Scientist: The target is an acetyltransferase-like protein from Rhodobacterales, possibly a single domain of it. The site spans helices, strands and loops, and faces a 65-residue minibinder.

The target sequence: MAYLKAVFETGRNAANQSGYLSDVPDAKRRPHYPKGRTPMTTAIHLATPDDAPRLLTLIAAFHAECGIERSDEQRQAALMPLLQGSPLGAAWLFGPAKAPTGYTIITFGWSMEMGGMDAFIDELFIRPSVRKRGIASEVLMAISSSLAGVDVKALHLEVDRSDDATQRLYARAHFKLRDTCSLMTRLL

The starting binder: MKKSKEPNPENGGFTEQEVEARRVFVALFNKVMDNDGPGYELPEEDEAKLAEALEVLKELFLRMQ

Computed backbone of the complex, before any changes:
Amino acid sequence: MAYLKAVFETGRNAANQSGYLSDVPDAKRRPHYPKGRTPMTTAIHLATPDDAPRLLTLIAAFHAECGIERSDEQRQAALMPLLQGSPLGAAWLFGPAKAPTGYTIITFGWSMEMGGMDAFIDELFIRPSVRKRGIASEVLMAISSSLAGVDVKALHLEVDRSDDATQRLYARAHFKLRDTCSLMTRLL
Amino acid sequence: MKKSKEPNPENGGFTEQEVEARRVFVALFNKVMDNDGPGYELPEEDEAKLAEALEVLKELFLRMQ
């Protein structure tokens, strides 16, 4: 039926921020700072079971914005295995540990086409109150670079075909549209 | 640990070896992220741990396909 949409700074207002992103995505094409000179403005940390209440609050907000109806029990049942070490995926929180500004859930798999492990951004959410600050771009670049650093071959996501601003943000983060393919789902 | 090759229903059907491989992989991913910057490479001993973890995860994911 519905697939999850990433909701972050990419609405109409985020388009102006996306124009600025040409200064970020490619180390060859932006001002380059030596390692350790300019820290990331957004902390990213692995979510643990102790983070579950804050993370579930953010997930509920994301689902409400996307019109995804799930009970609190359903969200907790889906999340807790990932926090408890499931090899199928993990969650990260962004920003201050006690007041996170967003999260992502990444799942892992194996791609014969890519010749190794790949990853999928299952959910990506930035709280509305802190959008338009370049957080989504910063996170996408950090996650992509770090996955490459641990031999992950590809990072995938889904984006609504009607969401031009989000597609442009992902394109600036070096995601390429695979326009000869569609996602098909059979409920089991 | 070779005795951990049996799936454990209590952990959702994953072996202890598979859970440990994911822990190591995520820990190394976080280490790379904490040392941001182009061209960072894991130390040789960490690359060996990563390779071992990826072999376990490879077997798991191929079995699931």

Colleague: Every structure and outcome here is a computed prediction, with no binding measurements behind it.

Scientist: I'll call the best binder so far the baseline, and I need one at least as good. Does Tyr40Arg with Leu54Lys clear that bar?

Colleague: Yes, it is predicted to surpass it, and both replacements carry forward. In the binder's second helix, Leu54 merely rests against target Asp151. Lysine forms a salt bridge with it, hydrogen-bonds to the backbone of target Val150 and Asp151, and touches target Met117. Loop position 40 makes no steady contact either way, so lysine is the likelier cause, though it isn't tested alone.

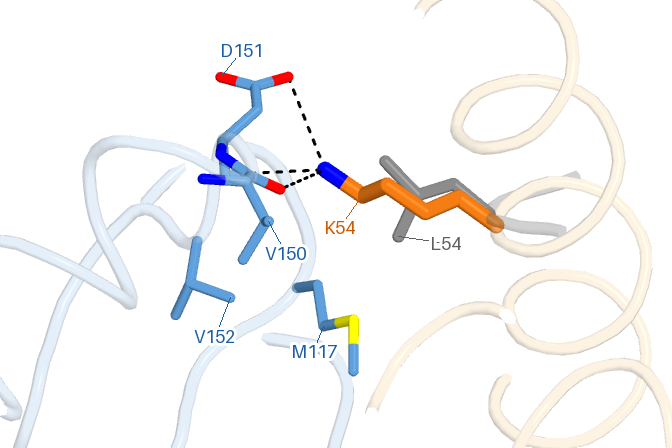
Leu54Lys beside target Met117, Val150 and Asp151, with the old side chain gray, the new one orange and target residues blue. Each close-up shows one of several predicted models, with close polar atoms joined by dashes; the text follows the consensus of the predictions, so the two can differ.

Scientist: Is the Val26Asp and Phe29Arg version a better binder than this baseline?

Colleague: No, it is predicted to be far poorer. In the binder's first helix, Val26 covers target Leu46, while Phe29 nestles among target Trp92, Ile143, Ser146, Leu147 and Val150. The variant has no reliable placement, plausibly because burying charges against this largely nonpolar surface is costly.

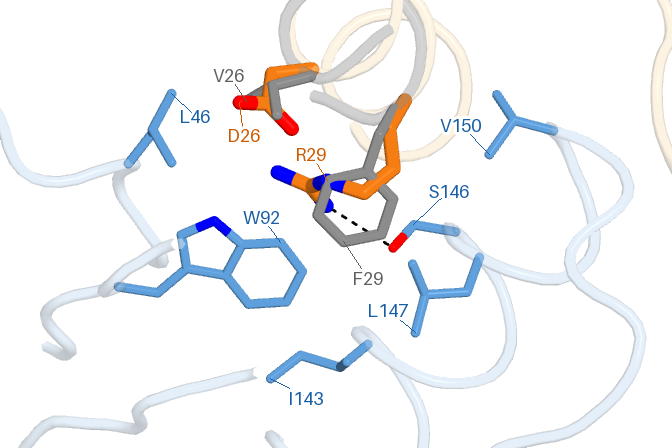
Phe29Arg and Val26Asp with target Leu46, Trp92, Leu147 and Val150.

Scientist: Would Arg22Tyr with Lys58Val bind less well?

Colleague: Yes, far less well, by prediction. From the first helix, Arg22 hydrogen-bonds to the backbone of target Leu82, Ser86 and Gly89; from the second, Lys58 leans on target Trp110. The new contacts are uncertain, but a rigid tyrosine probably cannot reproduce those bonds.

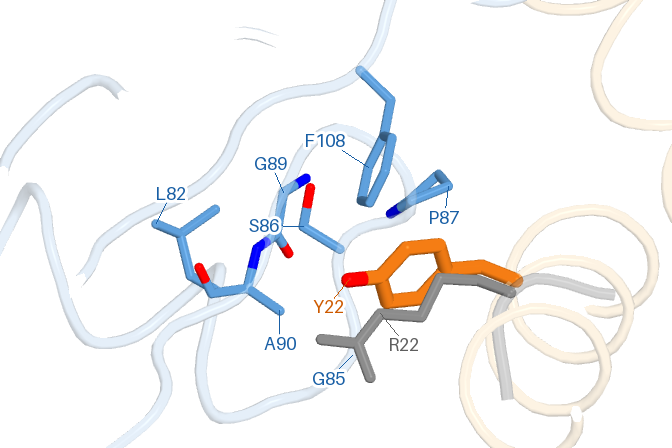
Arg22Tyr with target Leu82, Ser86 and Gly89.

Scientist: Does Gly37Asn with Lys54Glu weaken binding?

Colleague: Yes, predicted binding drops sharply. Glutamate loses the lysine's salt bridge and backbone bonds and puts a negative charge near target Asp151. Repulsion is a likely explanation, since binder loop position 37 has almost no contact to lose.

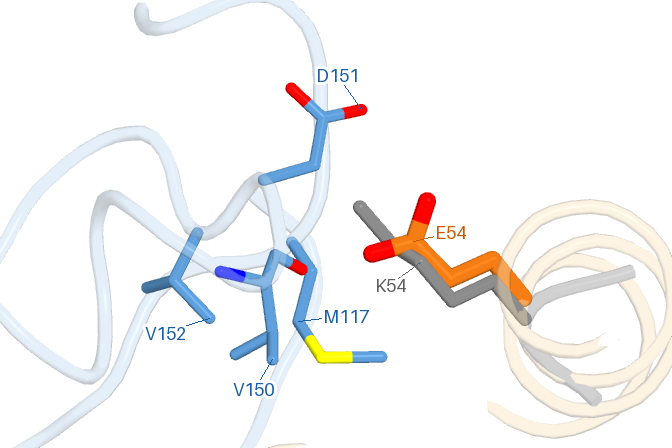
Lys54Glu with target Met117, Val150 and Asp151.

Scientist: What does Arg22Tyr with Phe61Lys do to the interaction?

Colleague: It greatly loosens the modelled interaction, leaving no dependable arrangement. Besides removing Arg22, this step takes a second-helix ring away from target Phe108, Gly109 and Met117, a patch presumably ill suited to charge. Either loss could be responsible.

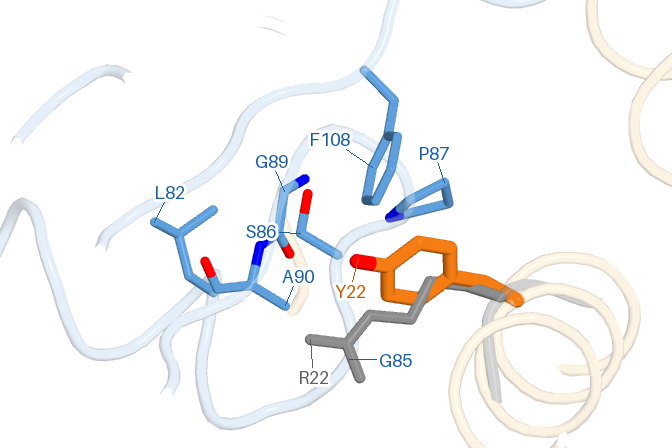
Arg22Tyr with target Gly85, Ser86, Pro87 and Gly89.

Scientist: Does Arg22Met with Phe29Glu at least match the baseline?

Colleague: No, it falls far short in the prediction, and its position is unresolved. Methionine's side chain cannot donate arginine's hydrogen bonds, and glutamate would bring charge into the pocket by target Trp92. Both may hurt.

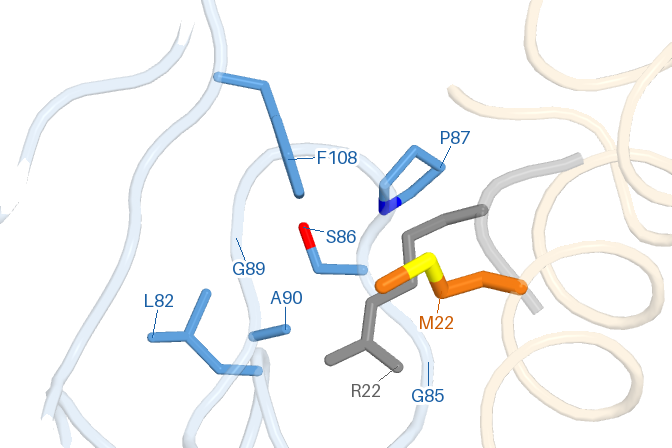
Arg22Met with target Leu82, Ser86 and Gly89.

Scientist: Is Phe29Asn with Gln65Tyr a better binder?

Colleague: No, it is expected to be much poorer, with no convincing fit. Small, polar asparagine is probably a weak filler for that pocket. The binder's terminal Gln65 hydrogen-bonds to the backbone of target Trp110, so replacing it may contribute.

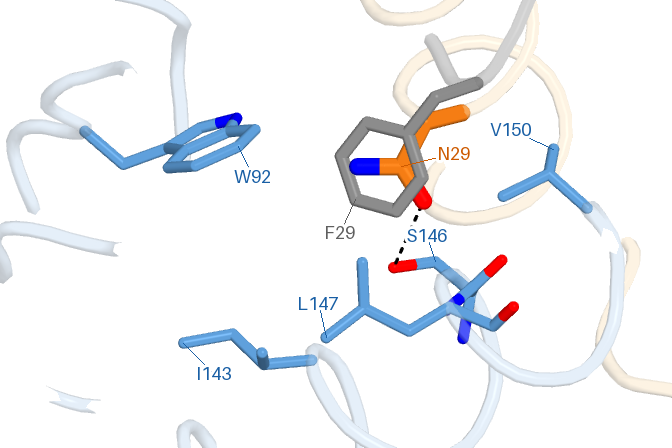
Phe29Asn with target Trp92, Ile143 and Leu147.

Scientist: Would Asn30Tyr with Leu62Lys bind less well?

Colleague: Yes, computed binding is far weaker. First-helix Asn30 hydrogen-bonds to target Trp92, and second-helix Leu62 lies against target Trp110. Tyrosine may be too bulky, or lysine may spoil nonpolar packing, but the variant's geometry is too uncertain to tell.

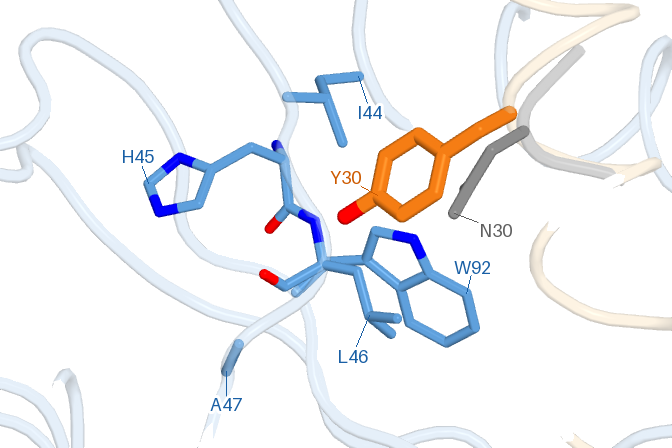
Asn30Tyr, overlaid on the baseline's pose, with target Leu46 and Trp92.

Scientist: Does Phe29Leu with Lys58Arg weaken binding?

Colleague: No, predicted binding looks about the same, and the baseline stays. Leucine loses target Ile143 but retains the ring's other partners, while arginine still meets target Trp110. This suggests position 29 needs hydrophobic bulk more than aromaticity.

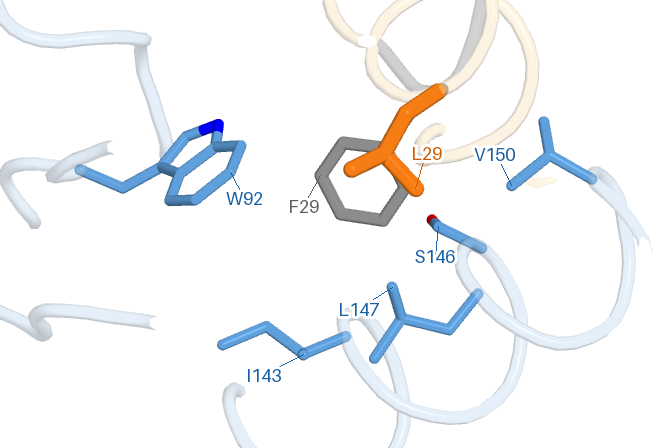
Phe29Leu with target Trp92, Ile143, Leu147 and Val150.

Scientist: What do Val19Leu, Phe29Lys and Gln65Met do together?

Colleague: They loosen the predicted interaction severely, and no trustworthy contacts emerge. Charge in the hydrophobic pocket is my main suspect. However, this step also alters first-helix Val19, which touches target Gly85, and removes the polar side chain of binder Gln65.

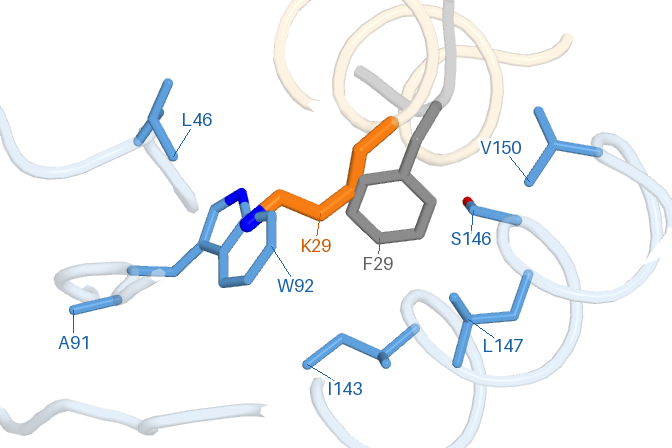
Phe29Lys, overlaid on the baseline's pose, with target Trp92, Ile143 and Leu147.

Scientist: Does Phe25Tyr with Leu60Met clear the bar?

Colleague: No, it is predicted to fall far below, without settling on the target. First-helix Phe25 sits among target Phe108, Met117, Val150 and Val152, where an added hydroxyl may lack room or a partner. Second-helix Leu60 touches target Pro87, so its replacement could matter too.

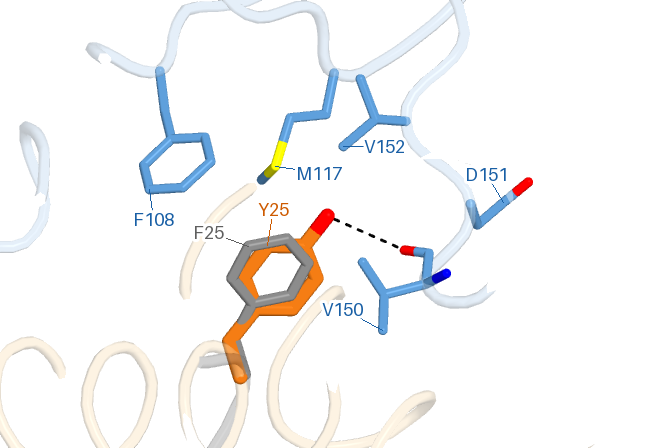
Phe25Tyr with target Phe108, Met117, Val150 and Val152.

Scientist: Is the version with Phe25Val, Phe29Asp and Gly37Gln better?

Colleague: No, it is modelled as a far poorer binder, with no clear docking position. Alongside the loop replacement, one ring shrinks to valine and another becomes an acid, probably stripping away much of the hydrophobic contact around target Val150.

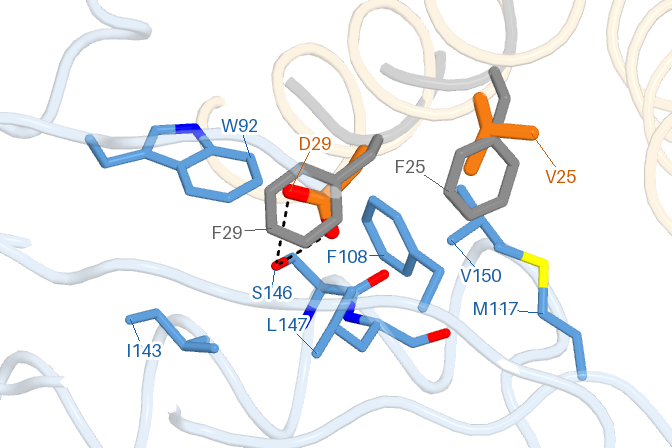
Phe29Asp and Phe25Val with target Trp92, Phe108 and Val150.

Scientist: Would Phe14Leu, Leu50Val and Lys58Thr together bind less well?

Colleague: Yes, much less well in the prediction. The binder's loop residue Phe14 covers target Ser86, Pro87 and Leu88, while second-helix Leu50 and Lys58 meet target Val150 and Trp110, respectively. Smaller side chains may fail to reach, though there is no reliable arrangement to confirm that.

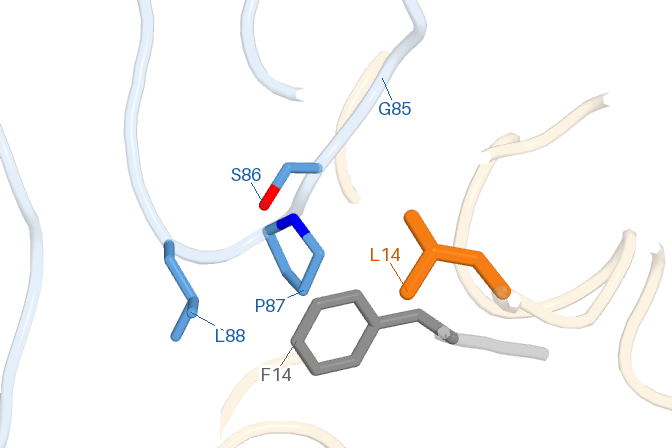
Phe14Leu with target Ser86, Pro87 and Leu88.

Scientist: Does Arg22Lys with Asn30Met weaken binding?

Colleague: No, it strengthens predicted binding, and both replacements join the baseline. Lysine keeps the backbone bonds to target Ser86 and Gly89, losing the one to Leu82. Methionine trades a hydrogen bond with target Trp92 for packing against it, and binder Met33 shifts from target Ala142 to Ile143. A flexible nonpolar chain may suit the tryptophan better, but neither replacement is isolated.

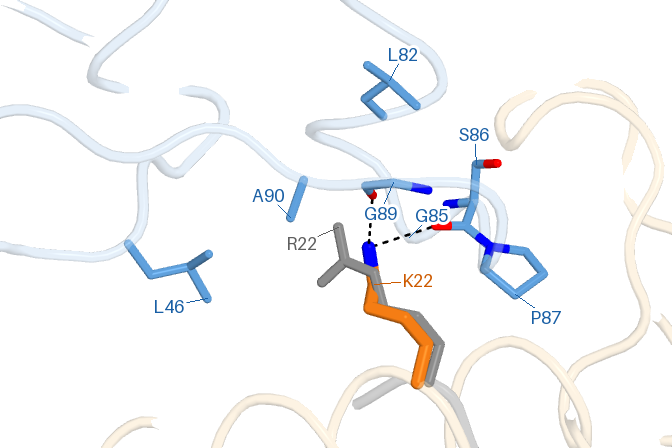
Arg22Lys with target Leu82, Ser86 and Gly89.

Scientist: What does Asn11Leu with Gln65Arg do?

Colleague: Nothing notable; the predicted interaction holds, and neither is kept. Binder loop position 11 loses its contact with target Gly85. Arginine preserves the backbone bond to target Trp110 and adds packing there, with no evident net benefit.

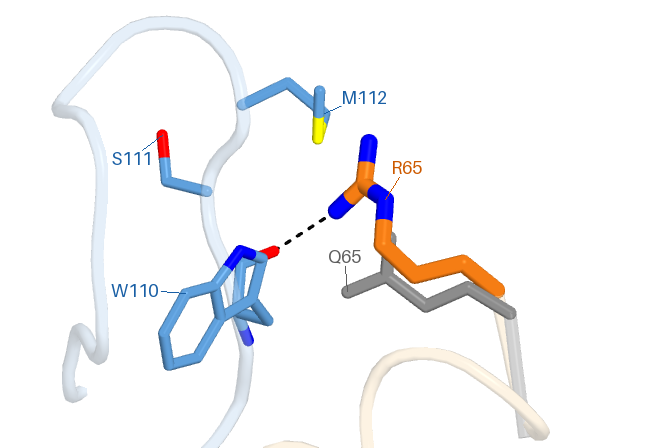
Gln65Arg with target Trp110, Ser111 and Met112.

Scientist: Do Asp36Gly, Pro38Ala and Arg40Tyr together at least equal the baseline?

Colleague: Yes, they are predicted to surpass it, and all are kept. In the loop between the binder's helices, Pro38 only grazes target Ser145. Alanine rests against it and forms hydrogen bonds, including one from backbone to backbone. Removing proline frees a backbone NH, and glycine may help the loop adjust. Positions 36 and 40 make no steady contact before or after, but their contribution can't be excluded.

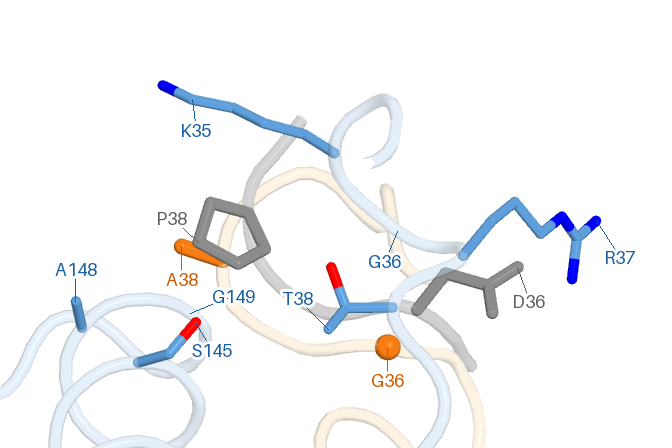
Pro38Ala and Asp36Gly with target Ser145, Ala148 and Gly149.

Scientist: Which design ranks best overall?

Colleague: The one carrying Arg22Lys, Asn30Met, Asp36Gly, Pro38Ala and Leu54Lys, with position 40 back at tyrosine. It is predicted to bind far better than the start, with a confidently modelled interface.

Its sequence: MKKSKEPNPENGGFTEQEVEAKRVFVALFMKVMDNGGAGYELPEEDEAKLAEAKEVLKELFLRMQ

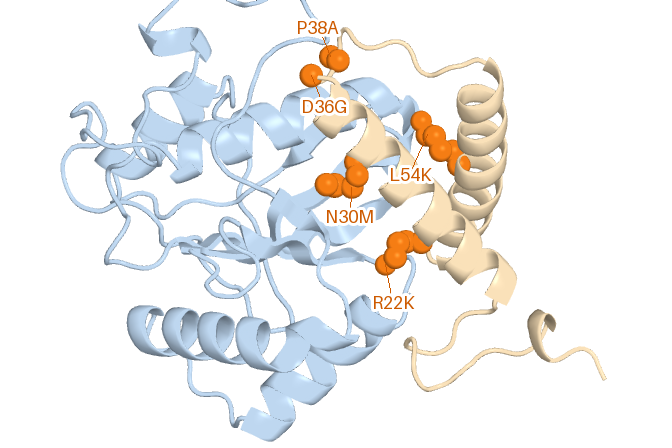
The whole final complex, with the target pale blue, the binder pale orange and side chains that differ from the start as orange spheres.

Scientist: So what does this target want from a binder?

Colleague: The predictions favor a hydrophobic face on the first helix: phenylalanine at 25 against target Phe108 and Met117, with phenylalanine or leucine at 29 and methionine at 30 against target Trp92. Around it, they favor lysine or arginine at 22 for the backbone of target Ser86 and Gly89, lysine at 54 for target Asp151, and a loop whose backbone at 38 can bond to target Ser145. The best design also retains Phe14, Phe61 and Leu62 for nonpolar packing.

They disfavor charged or polar residues at 29, an acid at 54, tyrosine or methionine at 22, and tyrosine or valine at 25. Because the replacements come in groups, each of these preferences remains an inference.